The target is a transcription regulator AsnC/Lrp ligand binding domain-containing protein from Gammaproteobacteria.

Target sequence: MALLDGTKLNCGVTVFVSIRTNQHTAAWLKKFASVVTDFPEVVEFYRMSGETDYLLRVVVPDIAAYDNFYQRLIEAVDLSDVSSSFAMEQIKYTTSLPLNYA

Starting minibinder: SLSAEHAGLDIEFLDDAVRLRAKDRDVTATVTLRYREDGQIRARRRTARIKKGQTVELLFGPEVMRNPLMFTLRVR

The predicted pose of the binder on its target:
């Protein structure tokens, strides 16, 4: 029996994770980046300017899987503040870059 | 409707509110819902301190709860 809907088996929920930290050393950042990049659930990882220090895009099959990821993340690194934003509706999605501006 | 457990909270979307129950410890929870109104994206935020075992309902209104675009949760 082949997969009938592979997207429902892999990518049910997208969560944007906003992270603030009181840790500002190069050693901490190296550890944090190493930990985060080892999570297969994390599909994008950005260092931000402004009120949020880091932003992750996390893709999981359901919220229970996200909670498992969340617990592993907060146990692996010392984080001051974590906010989880659950995408309820995907209005636009594309991997195509707008080449007109390049 | 959404019903889930995350960060030690039972979470339920109702017709006009988000219901939260703190299962294991006292928490301060902040919920932000982004929604569409008159072609614009707006946000509404509610914060509550919830004692262990307590259930609270954060009132957002039916216009917010009908079709939210994004649900943001911060638990302290």
């Amino acid at each position: 029996m082949a997969l009938l809907d592979g997207t429902k088996l892999n990518c049910g929920v997208t969560v944007f994770v906003s992270i603030r930290t009181n840790q500002h050393t190069a050693a901490w950042l190296k550890k944090f980046a190493s930990v985060v990049t080892d999570f297969p659930e994390v599909v994008e990882f950005y260092r931000m300017s402004g009120e949020t220090d880091y932003l992750l895009r996390v893709v999981v099959p359901d919220i229970a899987a996200y909670d498992n990821f969340y617990q592993r993340l907060i146990e692996a690194v010392d984080l001051s503040d974590v906010s989880s934003s659950f995408a309820m509706e995907q209005i636009k999605y594309t991997t195509s870059l707008p080449l007109n501006y390049a | 409707s959404l019903s889930a457990e995350h960060a030690g909270l039972d979470i339920e979307f109702l017709d006009d509110a988000v219901r939260l129950r703190a299962k294991d410890r006292d928490v301060t929870a902040t919920v932000t819902l982004r929604y569409r109104e008159d072609g614009q994206i707006r946000a509404r935020r509610r914060t509550a301190r919830i004692k262990k075992g307590q259930t609270v309902e954060l009132l957002f209104g039916p216009e917010v709860m009908r079709n939210p675009l994004m649900f943001t949760l911060r638990v302290r």

All structures and effects on binding described here are computed predictions, not measurements.

## Step 1: position 72

Weaker or stronger: the binder with T to S at position 72?

Prediction: Neither. Both side chains rest against the target's S85 and hydrogen-bond to it, so threonine's methyl group seems dispensable. Although the binder's R76 gains a salt bridge to target D81, the starting design remains the parent, the best design so far and the basis for the next change.

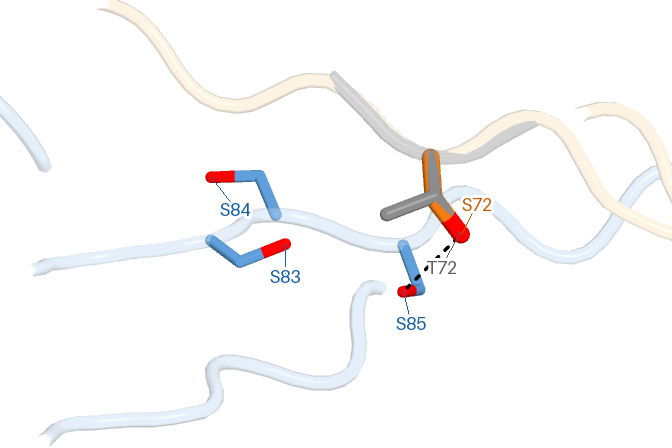
T to S at position 72, with the old side chain gray, the new one orange and target S83, S84 and S85 blue. Here and below, any dashes link polar atoms that lie close in one sampled model; the description keeps to bonds found in a majority of the models.

## Step 2: positions 6, 74 and 75

Do H to F at position 6, R to L at 74 and V to P at 75 make the binder less effective?

Prediction: No, more effective. F6 gives up histidine's hydrogen bond to target D67 but packs against D67 and S84 as well as Y66, Y70 and F86. L74 loses a salt bridge to target D81, while R76 gains one, and P75 only grazes the target. Phenylalanine plausibly suits the aromatic patch, though no change is tested alone. This variant becomes the parent.

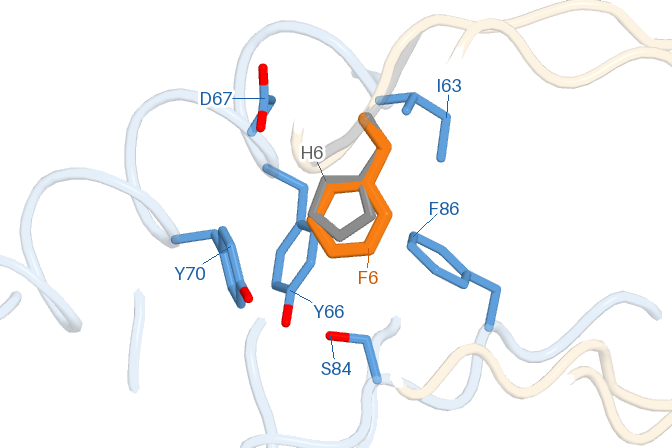
H to F at position 6, among target Y66, D67, Y70 and F86.

## Step 3: position 73

With L to W at position 73, would you expect a stronger or weaker binder?

Prediction: Far weaker. The parent's L73 pairs its backbone with target S84, whereas the variant cannot be placed reliably on the target. Tryptophan may be too bulky to allow that strand pairing.

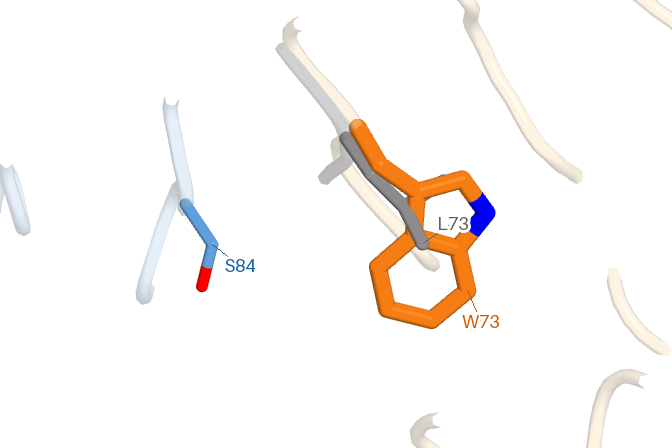
L to W at position 73, beside target S84.

## Step 4: positions 36, 69 and 75

Which binds more tightly: the parent, or a variant with R to Y at position 36, L to F at 69 and P to W at 75?

Prediction: The parent, by far. Its R36 forms a salt bridge with target E89, L69 lies against target E89 and I91, and P75 skims the surface. The variant yields no trustworthy complex. Crowding by aromatic rings or the lost charge could be responsible.

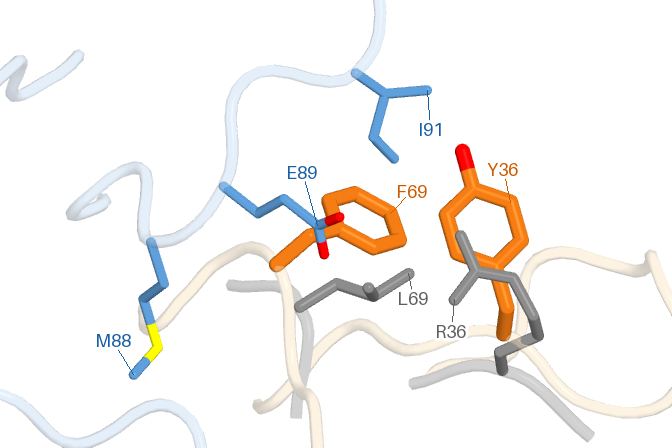
L to F at position 69 and R to Y at 36, near target M88, E89 and I91.

## Step 5: positions 13, 36 and 74

Is binding predicted to strengthen with F to V at position 13, R to K at 36 and L to D at 74?

Prediction: No, it appears much weaker. V13 loses the contact with target M88, and K36 fails to keep the salt bridge to target E89. D74 barely reaches target V82 and S83, perhaps repelled by the nearby D81. Any of these losses could matter.

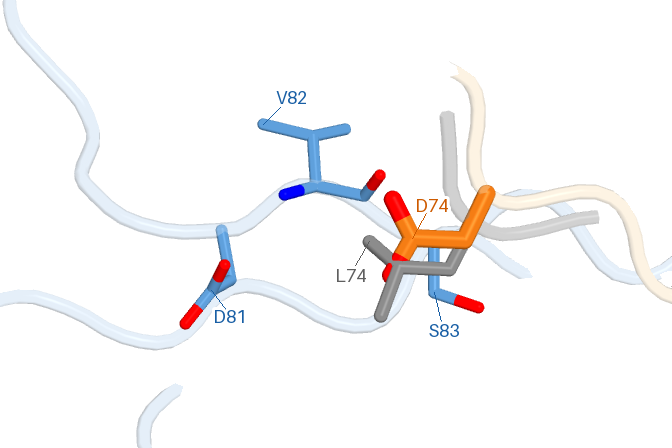
L to D at position 74, near target D81, V82 and S83.

## Step 6: positions 6, 13 and 73

Weaker or stronger: the binder with F to L at position 6, F to M at 13 and L to A at 73?

Prediction: Much weaker, with no dependable bound structure. In the parent, F6 covers the target's aromatic patch, F13 meets target M88 and L73 pairs with target S84. Trimming all three probably removes too much hydrophobic support.

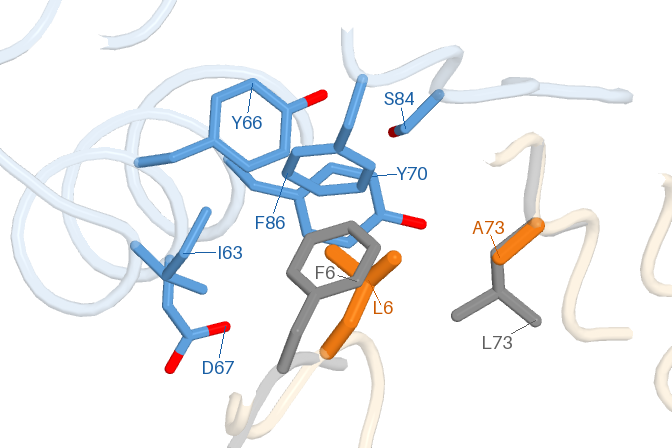
F to L at position 6 and L to A at 73, with target Y66, Y70, S84 and F86.

## Step 7: positions 69, 70 and 76

Do L to N at position 69, M to I at 70 and R to N at 76 make the binder less effective?

Prediction: No, about equally effective. N69 loses its packing but keeps backbone hydrogen bonds to target M88 and E89. I70 touches target S85 but not F16, and N76 hydrogen-bonds to target D81 in place of the salt bridge. The intact backbone pairing may explain this tolerance. The parent stays.

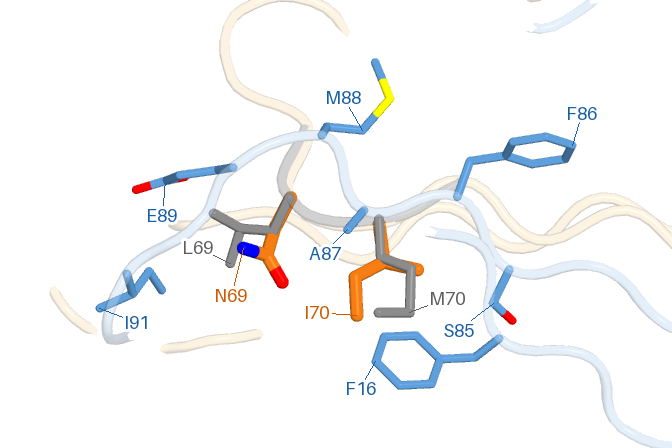
L to N at position 69 and M to I at 70, near target F16, S85, M88 and E89.

## Step 8: positions 5, 74 and 76

Would E to M at position 5, L to E at 74 and R to A at 76 give a stronger or weaker binder?

Prediction: Far weaker. No reliable complex emerges. The parent's E5 hardly touches the target, but L74 and R76 both meet target D81. Adding a negative charge there while removing a positive one plausibly causes repulsion.

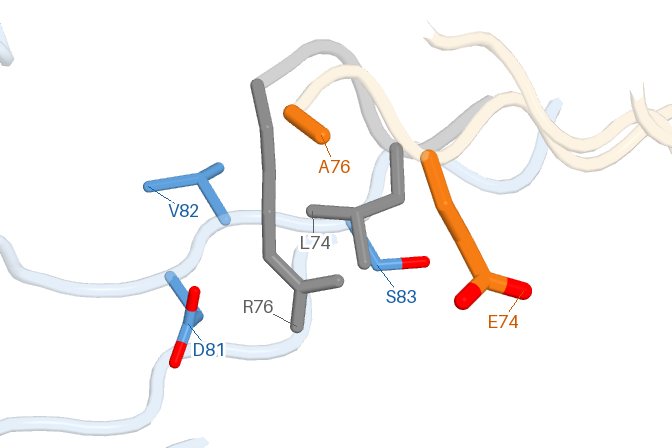
L to E at position 74 and R to A at 76, beside target D81, V82 and S83.

## Step 9: position 71

Which binds more tightly: the parent, or a variant with F to M at position 71?

Prediction: Neither; they look equivalent. M71 loses contact with target M88 but keeps both packing and backbone pairing with target F86, so a ring seems optional here. The parent is retained.

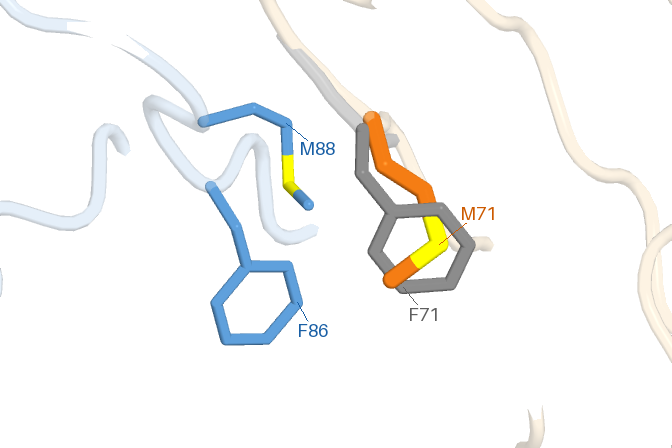
F to M at position 71, beside target F86 and M88.

## Step 10: position 4

Is the variant with A to F at position 4 predicted to bind more strongly?

Prediction: Yes, it appears stronger. Both residues contact I63 on the target's helix, but the larger ring probably buries more of that hydrophobic side chain. F4 is carried forward in the new parent.

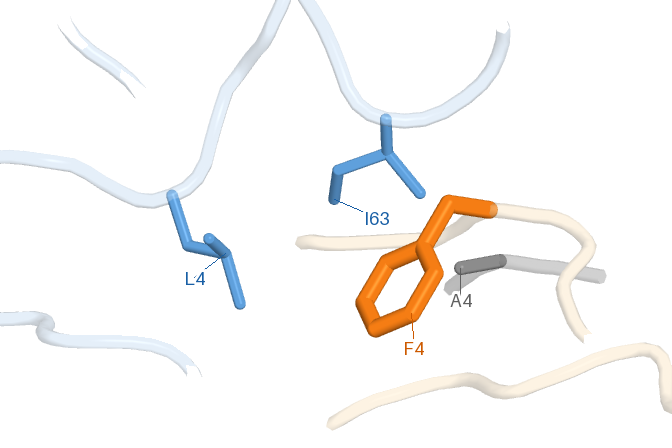
A to F at position 4, near target L4 and I63.

## Step 11: position 76

Weaker or stronger: the binder with R to L at position 76?

Prediction: Neither. The salt bridge to target D81 gives way to faint contact with target S80 and D81, suggesting that the bridge adds little. The parent keeps R76.

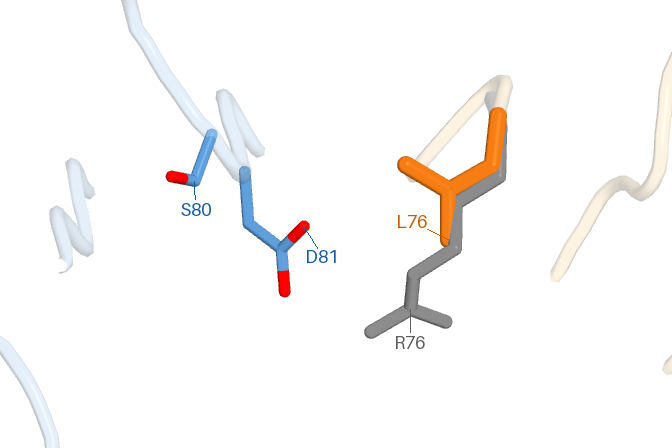
R to L at position 76, near target S80 and D81.

## Step 12: position 36

Does R to H at position 36 make the binder less effective?

Prediction: No, about equally effective. In this parent R36 only brushes target I91, and histidine does the same, so there seems little to lose. The change is not kept.

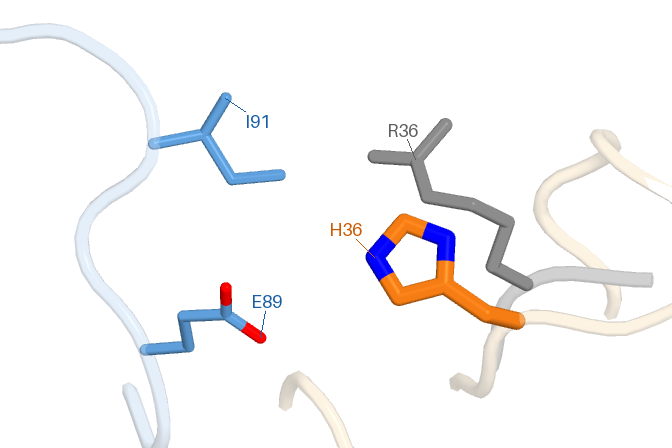
R to H at position 36, near target E89 and I91.

## Step 13: positions 2, 36 and 71

With L to V at position 2, R to Q at 36 and F to R at 71, would you expect a stronger or weaker binder?

Prediction: Much weaker. V2 loses target L4, and Q36 makes no lasting contact. R71 keeps its backbone bond to target F86 but leans on M88, while binder L73 takes up packing against F86. The binder's F13 and L69 also lose target M88 and E89, respectively. A charge in this hydrophobic area may be disruptive, though it is not tested alone.

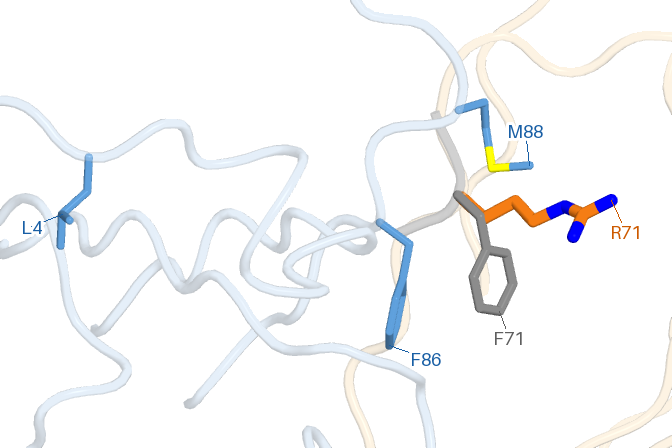
F to R at position 71, with target L4, F86 and M88.

## Step 14: positions 5, 6 and 74

Which binds more tightly: the parent, or a variant with E to H at position 5, F to A at 6 and L to M at 74?

Prediction: The parent, by a wide margin. Position 5 stays peripheral, and M74 keeps target S83 but loses D81. A6 makes only glancing contacts where F6 covers the aromatic patch, the likeliest cause among the three changes.

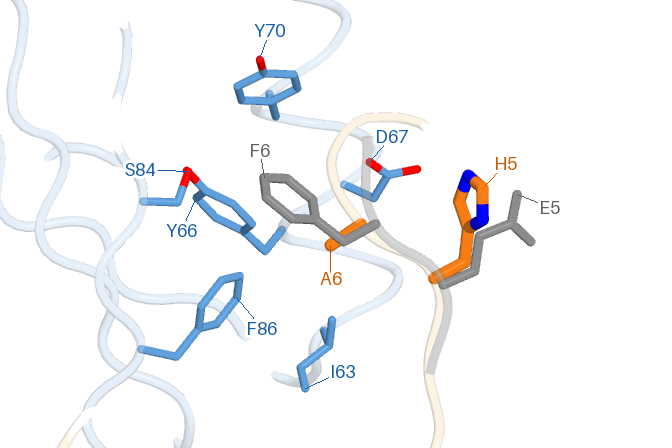
F to A at position 6 and E to H at 5, near target I63, Y66, D67, Y70 and F86.

## Step 15: position 4

Is binding predicted to strengthen with F to N at position 4?

Prediction: No, it appears weaker. N4 still touches target I63, but a polar amide is presumably a poorer partner for isoleucine. Alanine, asparagine and phenylalanine all make this contact, and the large hydrophobic residue fares best.

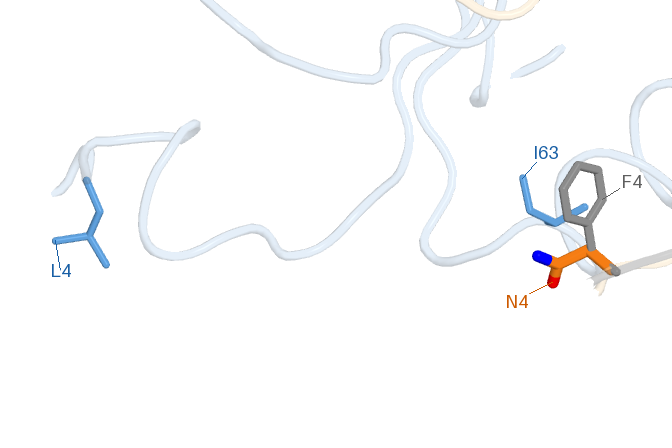
F to N at position 4, near target L4 and I63.

## Step 16: positions 7, 70 and 74

Weaker or stronger: the binder with A to G at position 7, M to E at 70 and L to R at 74?

Prediction: Far weaker. G7 keeps its backbone bond to target D67 but loses target Y70, and binder E70 loses target F16. R74 takes over the salt bridge to target D81 from R76. Since the starting design tolerates R74, the lost packing or glycine's flexibility seems the likelier cause.

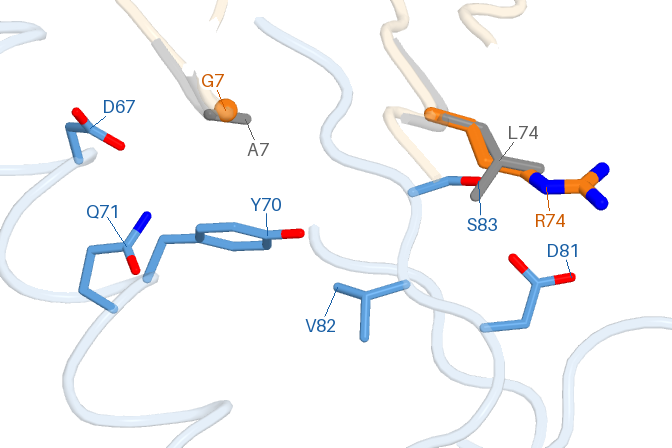
L to R at position 74 and A to G at 7, with target D67, Y70, D81 and S83.

## Step 17: position 6

Does F to N at position 6 make the binder less effective?

Prediction: Yes, much less effective. N6 hydrogen-bonds to target D67 and Q71 and still touches Y70, but abandons Y66, S84 and F86. Binder F4 shifts from target I63 to Y66, D67 and Y70, and binder A7 loses its bond to D67. The new polar contacts apparently cannot replace the ring's packing.

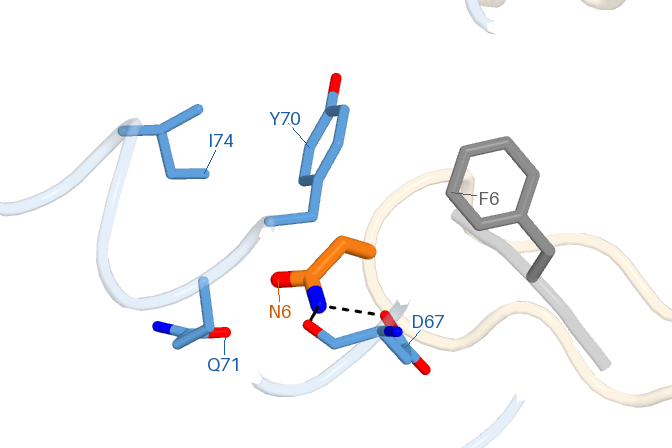
F to N at position 6, with the old binder laid onto the new pose, near target D67, Y70, Q71 and I74.

## What the target favors

The best design overall, predicted to bind more strongly than the start, carries F6, L74 and P75 from step 2 and F4 from step 10.

Final sequence: SLSFEFAGLDIEFLDDAVRLRAKDRDVTATVTLRYREDGQIRARRRTARIKKGQTVELLFGPEVMRNPLMFTLLPR

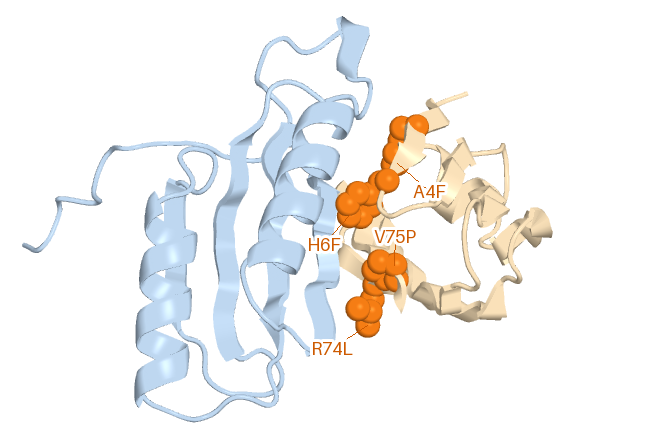
The final complex, with the target pale blue, the binder pale orange and side chains that differ from the start as orange spheres.

The predictions favor large hydrophobic side chains facing the target's helix: phenylalanine at binder position 4 against I63, and at position 6 against Y66, Y70 and F86. Asparagine at either position lowers predicted binding, especially at 6.

They also favor a binder strand whose positions 69, 71 and 73 pair with the target's backbone between S84 and E89. Position 71 accepts phenylalanine or methionine, 72 takes threonine or serine, and 73 is best left as leucine. A7 against target Y70, F13 against target M88 and L74 near target D81 look worth keeping, though that evidence comes from combined changes. Positions 36 and 76 each tolerate a replacement for arginine.

The predictions argue against tryptophan at 73 and, less certainly, against arginine at 71 or an acidic residue at 74 beside the target's D81.